# Refining an antibody Fv against a thioredoxin

The target is thioredoxin from Micromonosporaceae.

Target sequence: MTLLAYFSAPWCAPCRKFGPLLTAEAQARGLSVQRFDVDRDARTSAQNGITSVPTVLVWRDGQVVDRFGQLPPAALRERLEAACGR

Starting Fv, numbered sequentially along each chain: VH: QVQLVQSGAEVKKPGSSVKVSCKASGGTLIIHAISWVRQAPGQGLEWMGWIFPFLRSDNYAQKFQGRVIITADESSNTAYMELNSLKSEDTAVYYCAKDLAGDPGSPEGDYGLGFDIWGQGTMVTVSS VL: DIVLTQTPLSLPVSLGDQASISCRSSQSLLYSDGNTYLHWYLQKPGQSPKLLIYKVSNRFSGVPDRFSGSGSGTDFTLKISRVEAEDLGVYFCSQDLSRSSITFGAGTKLELK

Computed backbone of the complex, before any changes:
Amino acid sequence: MTLLAYFSAPWCAPCRKFGPLLTAEAQARGLSVQRFDVDRDARTSAQNGITSVPTVLVWRDGQVVDRFGQLPPAALRERLEAACGR
Amino acid sequence: QVQLVQSGAEVKKPGSSVKVSCKASGGTLIIHAISWVRQAPGQGLEWMGWIFPFLRSDNYAQKFQGRVIITADESSNTAYMELNSLKSEDTAVYYCAKDLAGDPGSPEGDYGLGFDIWGQGTMVTVSS
Amino acid sequence: DIVLTQTPLSLPVSLGDQASISCRSSQSLLYSDGNTYLHWYLQKPGQSPKLLIYKVSNRFSGVPDRFSGSGSGTDFTLKISRVEAEDLGVYFCSQDLSRSSITFGAGTKLELK
């Protein structure tokens, strides 16, 4: 099972564009995205080493297998395709 | 639709431990935060802690830190709460409750909806 | 910890009455995303709690429109426009402004006169 954790914040201007893009591209591939706010979810964010936003963690089979920040659409699609179908 | 079914009632002596299970059906447990909330007889609700199994993240209310351990087992789709060093004031109904952490395609995939699904409760009685 | 104070603790009603339950928070529950993280639950006799209203005023799926929530900052109200028998039980407000510290009000028991 592959899952995405998306860390963001209301003060994060890049997150306003990237969040909807990530959601749409993940949904197109049947990937679940779990949203986290770095301030309301401060403990979870710290426990996962989140130091900047936006940040996406790709979790597969009990392990984080990829981590990335804001990406242009083509690069995002490549990362999500690599996350799928394994 | 997700349902949470908890293990049966327990009677315990002071100083012992209890481990309550919370099995999910109709959905996958690991994609949700699972909280444990207790209610002493005739009292209100008290949050104990949660687990996000997905990120192996947990948090405990300060009152229970060091006495409570919350875990999850993906293979059995079950969460557990273990409370150690039981005292008579730990006599309560213990509930597991699911939180929405956001999900693509859900109309209520919005973040921060509180506890949408609760288990039926497990009575734990601590007596000498 | 954020303290939630509910009033009244007991609310006797007749069926068909309007009911109003108050919850006051020791600090603002407004977050910088524009949301206010205050929720309402109903616990019917012998049952577990069920979500009614989330983020002040949003009715959860399947909750009748006779339930409404309002308020801002520190002061919140749950109203039932016409009490029905299935509405009897204990109402709790709850906050999760920080997911590291979740608290509940002491509850308001809605019961028949």

All structures and binding effects here are model predictions, and experiments might show something different.

## Trial 1

VH p.Ile30Leu/p.Pro107Asn/p.Asp110Glu leaves the modelled interaction about unchanged. VH Ile30 rests against target Trp59, whereas leucine only grazes target Met1. VH positions 107 and 110 make no lasting contact before or after. The starting design remains the template, the best design so far.

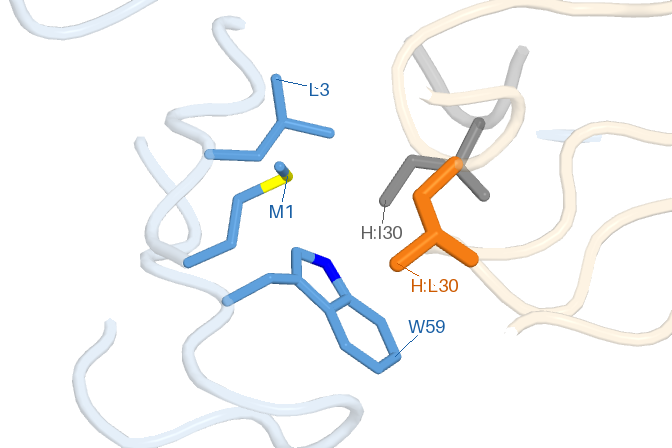
VH p.Ile30Leu (old side chain gray, new orange) with target Met1, Leu3 and Trp59 (blue). These views use one predicted model apiece and draw its polar contacts as dashes; the description keeps to bonds found in a majority of the models.

## Trial 2

VH p.Pro107Asn/p.Glu108Val with VL p.Ser100Asp is favored by the calculation. VH Val108 replaces an unengaged glutamate and meets target Thr23 and Val33, whose methyl groups suit a nonpolar partner. VL Asp100 lies against target Arg43, which serine only brushed, and hydrogen-bonds to its backbone. Either gain could explain the result. All three mutations enter the template.

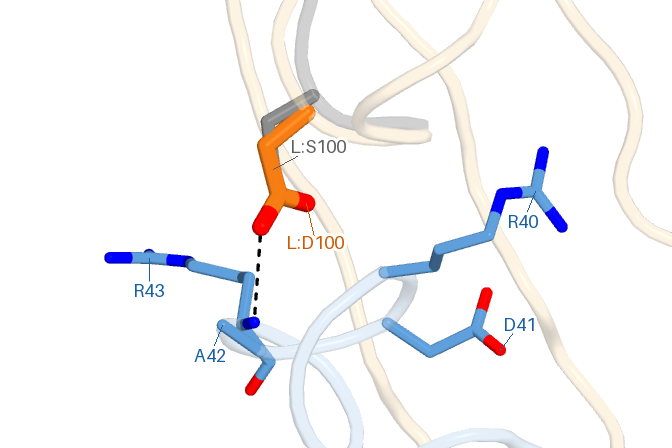
VL p.Ser100Asp with target Ala42 and Arg43.

## Trial 3

With VH p.Leu100Phe/p.Tyr111His, the modelled interaction gets stronger. VH Tyr111 hydrogen-bonds to target Arg40 and Asp41; the smaller histidine instead bonds to target Gln34 and touches Phe36. VH Asn107 and Gly109 gain backbone hydrogen bonds to target Val33, suggesting that the loop settles better along this strand. VH Phe100 makes no lasting contact but may act indirectly. Both mutations are kept.

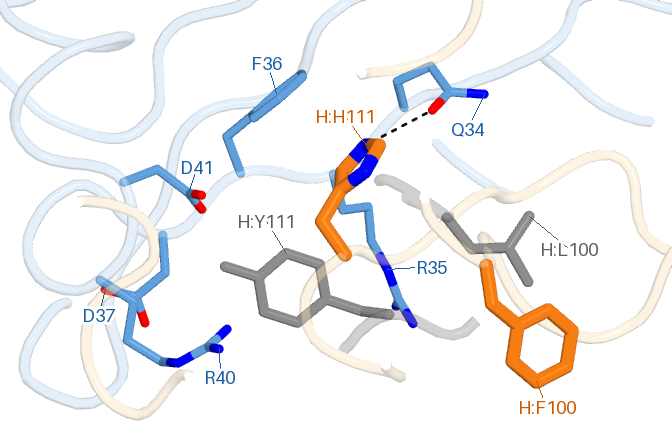
VH p.Leu100Phe/p.Tyr111His with target Gln34, Phe36, Arg40 and Asp41.

## Trial 4

The calculation is indifferent to VH p.Asp99Glu/p.Gly109Ile/p.Asp110Glu. VH Ile109 keeps glycine's backbone pairing and adds contact with target Gln34, while VH Glu110 loses aspartate's salt bridge to target Arg35. These effects may cancel; VH position 99 stays unengaged. The template is unchanged.

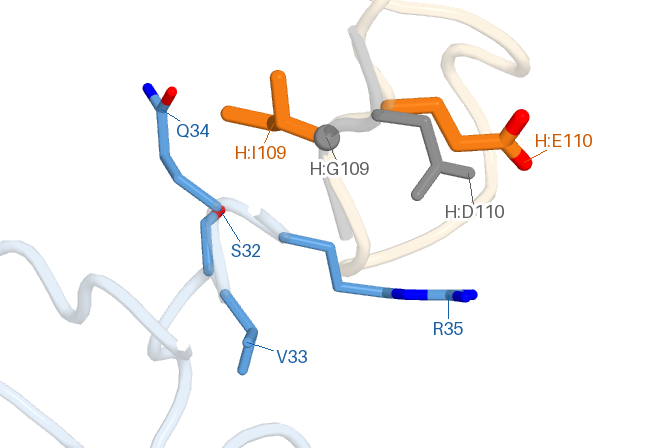
VH p.Gly109Ile/p.Asp110Glu with target Val33, Gln34 and Arg35.

## Trial 5

VH p.Leu55Ser/p.Asp58Asn/p.Gly109Ser/p.Asp110Pro is expected to be a weaker binder than the template. Small, polar VH Ser55 gives up leucine's packing against target Phe36. Replacing VH Asp58 and Asp110 removes salt bridges to target Arg43 and Arg35, respectively. VH Ser109 preserves the backbone pairing, so the lost packing and charges are likelier causes.

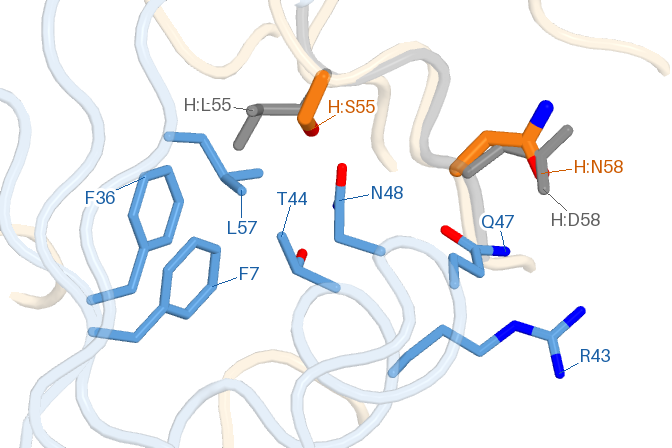
VH p.Leu55Ser/p.Asp58Asn with target Phe36, Arg43, Gln47 and Asn48.

## Trial 6

After VH p.Thr28Leu/p.Arg56Ser/p.Asn107His, predicted binding is much the same. VH Leu28 sits more closely against target Met1, but VH Ser56 loses arginine's hydrogen bond to the target Gly62 backbone. VH His107 drops asparagine's bond to target Leu31 while keeping the main-chain pairing with target Val33. None is adopted.

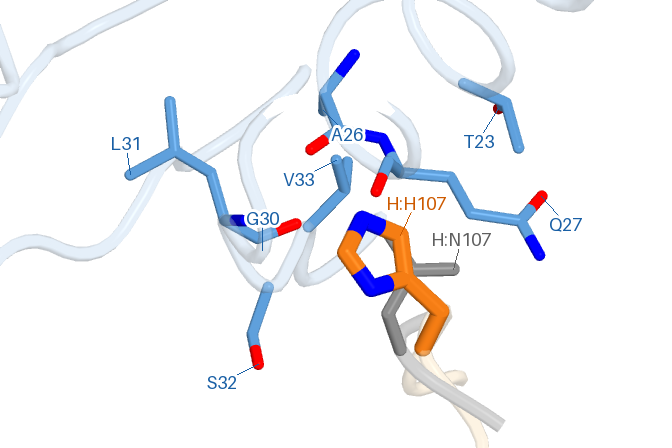
VH p.Asn107His with target Gln27, Gly30, Leu31 and Val33.

## Trial 7

VH p.Thr28Tyr with VL p.Tyr31Arg is disfavored by the calculation. VL Tyr31 lies against target Pro10, Asp37 and Arg40 and hydrogen-bonds to that aspartate. Arginine contacts only target Asp39 and Arg40. Losing the ring's fit probably outweighs the contact VH Tyr28 makes with target Met1.

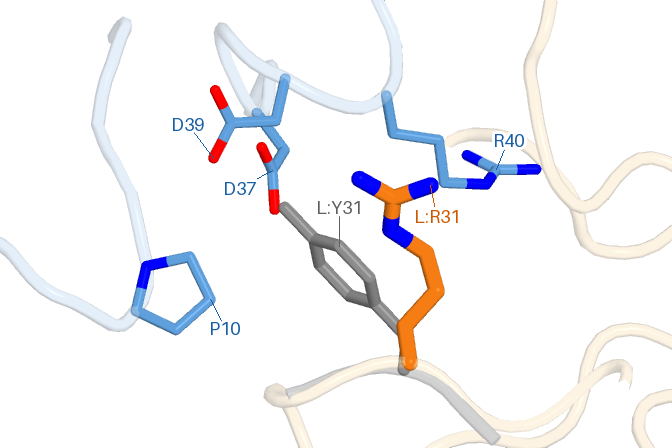
VL p.Tyr31Arg with target Pro10, Asp37, Asp39 and Arg40.

## Trial 8

Combining VH p.Asp58Leu with VL p.Tyr31Val/p.Asp100Glu weakens the modelled interaction. VH Leu58 retains its backbone bonds but cannot form a salt bridge with target Arg43. Short VL Val31 no longer reaches target Pro10 or Asp37. VL Glu100 still holds the target Arg43 backbone, so the other two mutations seem more costly.

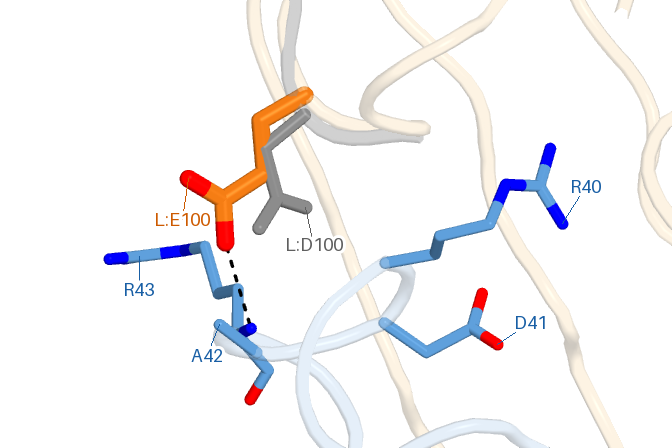
VL p.Asp100Glu with target Ala42 and Arg43.

## Trial 9

VH p.Phe54Asp/p.Asp58Gln/p.Asn107Ile/p.His111Trp is expected to bind more weakly. VH Asp54 puts a charge beside nonpolar target Leu3 and loses the ring's contacts with target Ala5, Gln34 and Trp59. VH Gln58 releases target Arg43, and VH Ile107 loses the bonds to target Leu31 and Val33. VH Trp111 still touches target Phe36. Several losses may contribute.

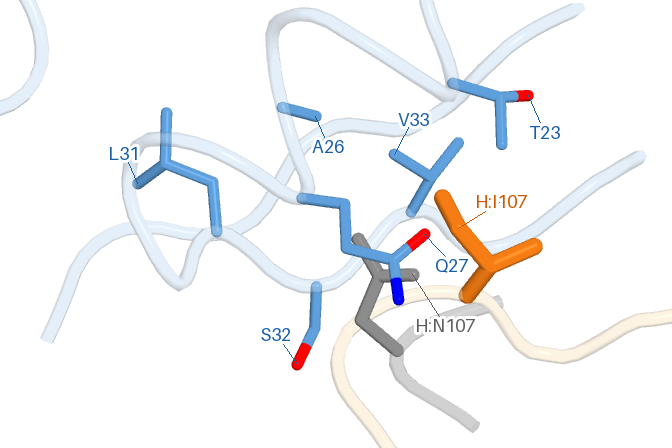
VH p.Asn107Ile with target Gln27, Leu31 and Val33.

## Trial 10

With VL p.Tyr31Arg/p.Ser98Trp, the modelled interaction gets weaker. This time VL Arg31 forms salt bridges with target Asp37 and Asp39, and VL Trp98 leans on target Asp39 and Arg40. These gains apparently cannot offset the costs: tyrosine's contact with target Pro10 disappears, VL Asp100 leaves target Arg43, and VL Asp33 nears the like-charged target Asp37.

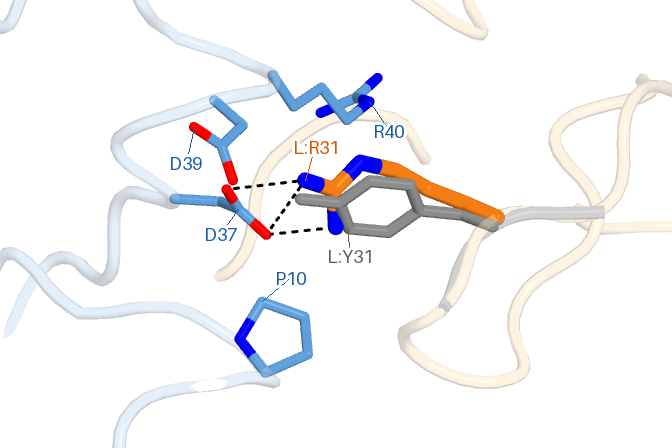
VL p.Tyr31Arg with target Pro10, Asp37, Asp39 and Arg40.

## Trial 11

VH p.Trp50Asp/p.Arg56Leu with VL p.Ser32Gln/p.Tyr37Gln is strongly disfavored by the calculation. The Fv shifts, and VL Gln32 gains hydrogen bonds to target Ser8 and Asp37. However, the rings of VH Trp50 and VL Tyr37 no longer support target Arg43 and Arg40, respectively, and VH Leu56 loses the bond to target Gly62. Aromatic faces suit arginine, so their removal is a plausible cause.

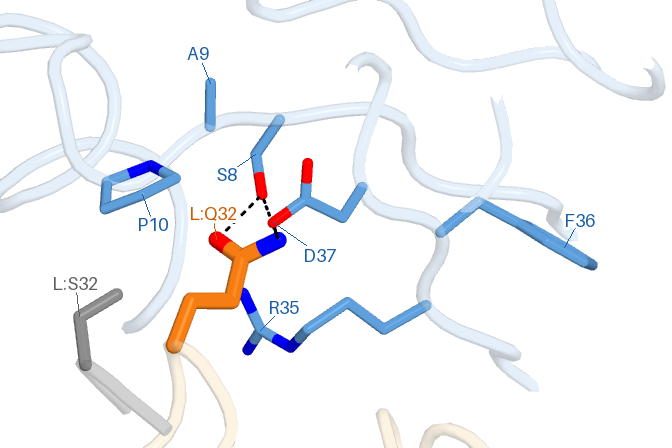
VL p.Ser32Gln with target Ser8, Pro10 and Asp37, the template superimposed on the new pose.

## Trial 12

VH p.Ile31Met/p.Gly112Arg with VL p.Ser32Thr/p.Asp96Ser is expected to be a much weaker binder. VH Arg112 gains a salt bridge to target Asp41 but brings positive charge beside target Arg40, which simultaneously loses its salt bridge to VL Asp96. Uncompensated repulsion may explain the large drop. VH Met31 adds contact with target Met1, and VL Thr32 changes little.

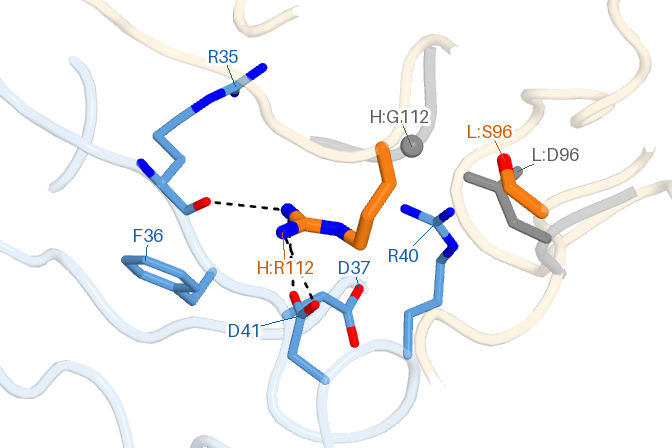
VH p.Gly112Arg and VL p.Asp96Ser with target Arg35, Arg40 and Asp41.

## Trial 13

VH p.Ser57Ala with VL p.Tyr31His/p.Asp33Thr/p.Tyr37Ile makes the modelled interaction far weaker. The variant cannot be placed reliably, so its contacts offer no explanation. In the template, both VL tyrosines touch target Arg40 and VH Ser57 hydrogen-bonds to target Thr44 and Gln47; replacing them together may remove too much support.

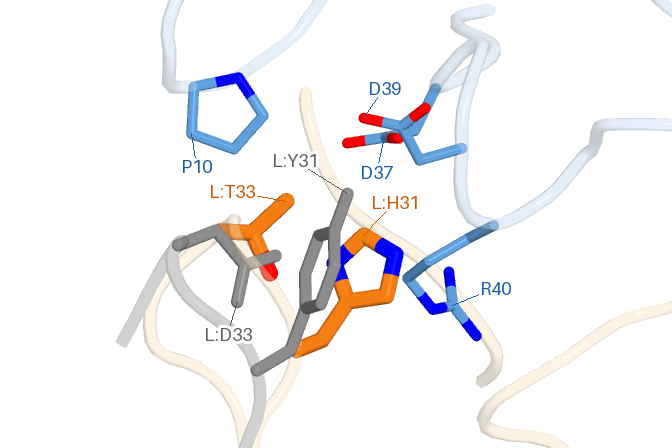
VL p.Tyr31His/p.Asp33Thr with target Pro10, Asp37 and Arg40, the variant superimposed on the template's pose.

## Trial 14

VH p.Phe54Tyr/p.Val108Met with VL p.Asp96Ala/p.Asp100Tyr is disfavored by the calculation. The three enlarged side chains add contacts, with VH Met108 reaching target Tyr6 and Val33. Yet VL Ala96 loses the salt bridge to target Arg40, and VH Asp58 loses its bonds to target Gln47. Extra packing apparently does not compensate.

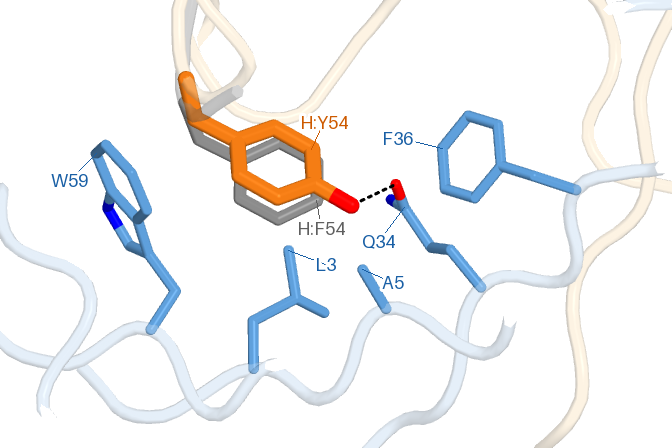
VH p.Phe54Tyr with target Leu3, Ala5, Gln34 and Trp59.

## Trial 15

VH p.Phe52Asp/p.Asp58Ile/p.Asp110Glu with VL p.Asp96Ile is expected to bind about as well as the template. VH Asp52 only skims target Phe36, and VH Ile58 and VL Ile96 lose the salt bridges to target Arg43 and Arg40. VH Glu110 keeps its bridge to target Arg35. The contacts do not explain why these losses are tolerated. The template stands.

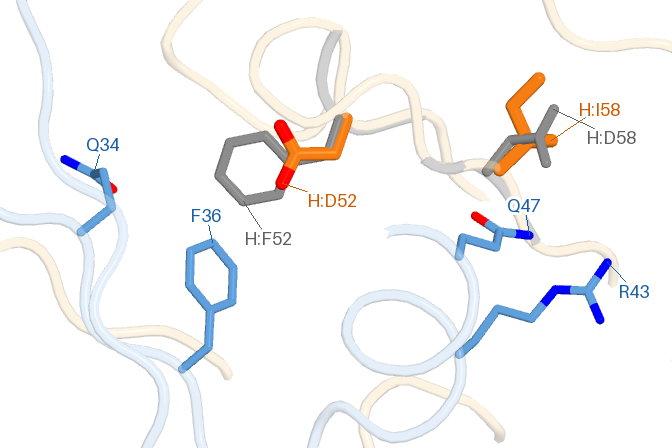
VH p.Phe52Asp/p.Asp58Ile with target Phe36, Arg43 and Gln47.

## Trial 16

With VH p.Ser57Ala/p.Asp99Glu/p.Gly109Ile/p.Asp110Glu, the modelled interaction holds roughly steady. VH Ile109 again meets target Gln34, and VH Glu110 here retains its salt bridge. VH Ala57 touches target Thr44 and Gln47 without serine's hydrogen bonds. Only this mutation separates the variant from trial 4, suggesting that the hydroxyl is dispensable. Nothing is carried forward.

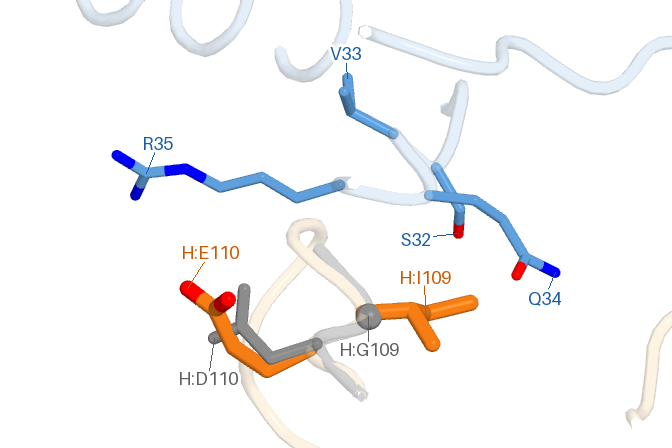
VH p.Gly109Ile/p.Asp110Glu with target Val33, Gln34 and Arg35.

## Trial 17

VH p.Phe54Leu/p.Leu55Val/p.Gly109Ile with VL p.Asp100Glu is expected to be a stronger binder. VH Leu54 retains only target Leu3, but VH Val55 covers target Phe36 and Trp59, keeping nonpolar partners on this patch. VH Ile109 adds contact with target Ser32 and Gln34, while VL Glu100 still holds target Arg43. No mutation is isolated, and the last two appeared earlier in variants that brought no gain, so the combination may matter. All four are kept.

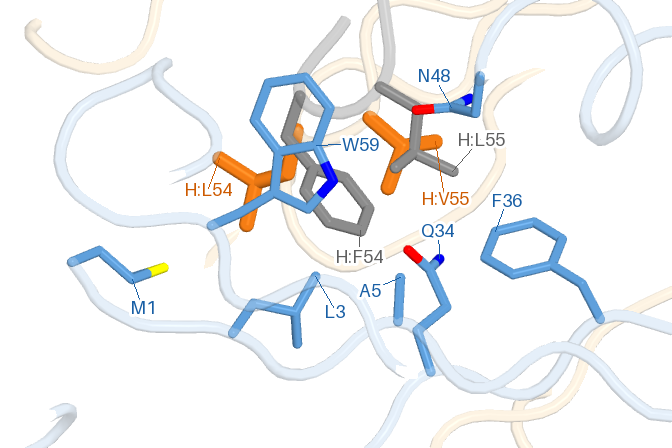
VH p.Phe54Leu/p.Leu55Val with target Leu3, Phe36 and Trp59.

## The final design and what the target wants

The best design, from trial 17, is predicted to bind far more strongly than the start. It carries VH p.Phe54Leu/p.Leu55Val/p.Leu100Phe/p.Pro107Asn/p.Glu108Val/p.Gly109Ile/p.Tyr111His and VL p.Ser100Glu.

Final sequence: VH: QVQLVQSGAEVKKPGSSVKVSCKASGGTLIIHAISWVRQAPGQGLEWMGWIFPLVRSDNYAQKFQGRVIITADESSNTAYMELNSLKSEDTAVYYCAKDFAGDPGSNVIDHGLGFDIWGQGTMVTVSS VL: DIVLTQTPLSLPVSLGDQASISCRSSQSLLYSDGNTYLHWYLQKPGQSPKLLIYKVSNRFSGVPDRFSGSGSGTDFTLKISRVEAEDLGVYFCSQDLSRESITFGAGTKLELK

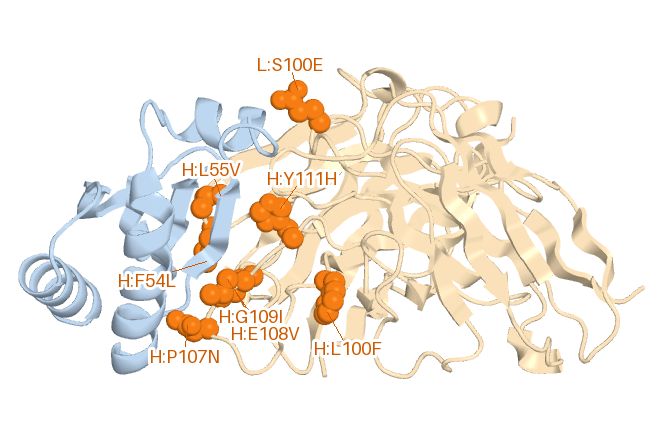
The final complex, with the target pale blue, the Fv pale orange and mutated side chains as orange spheres.

The predictions favor backbone pairing of VH positions 107 and 109 with the target strand at Val33 and Arg35, supported by nonpolar VH Val108 and compact VH His111. They also favor hydrophobic side chains at VH 54 and 55 over target Leu3, Phe36 and Trp59, an acidic residue at VL 100 beside target Arg43, and tyrosines at VL 31 and 37 around target Arg40. Every variant replacing either tyrosine is disfavored, though each carries other mutations.

The salt bridges from VH Asp58 and VL Asp96 seem worth keeping, although trial 15 tolerates losing both. The calculations argue against small polar residues at VH 54 and 55, uncompensated positive charge near target Arg40, and assuming that more contacts mean stronger binding.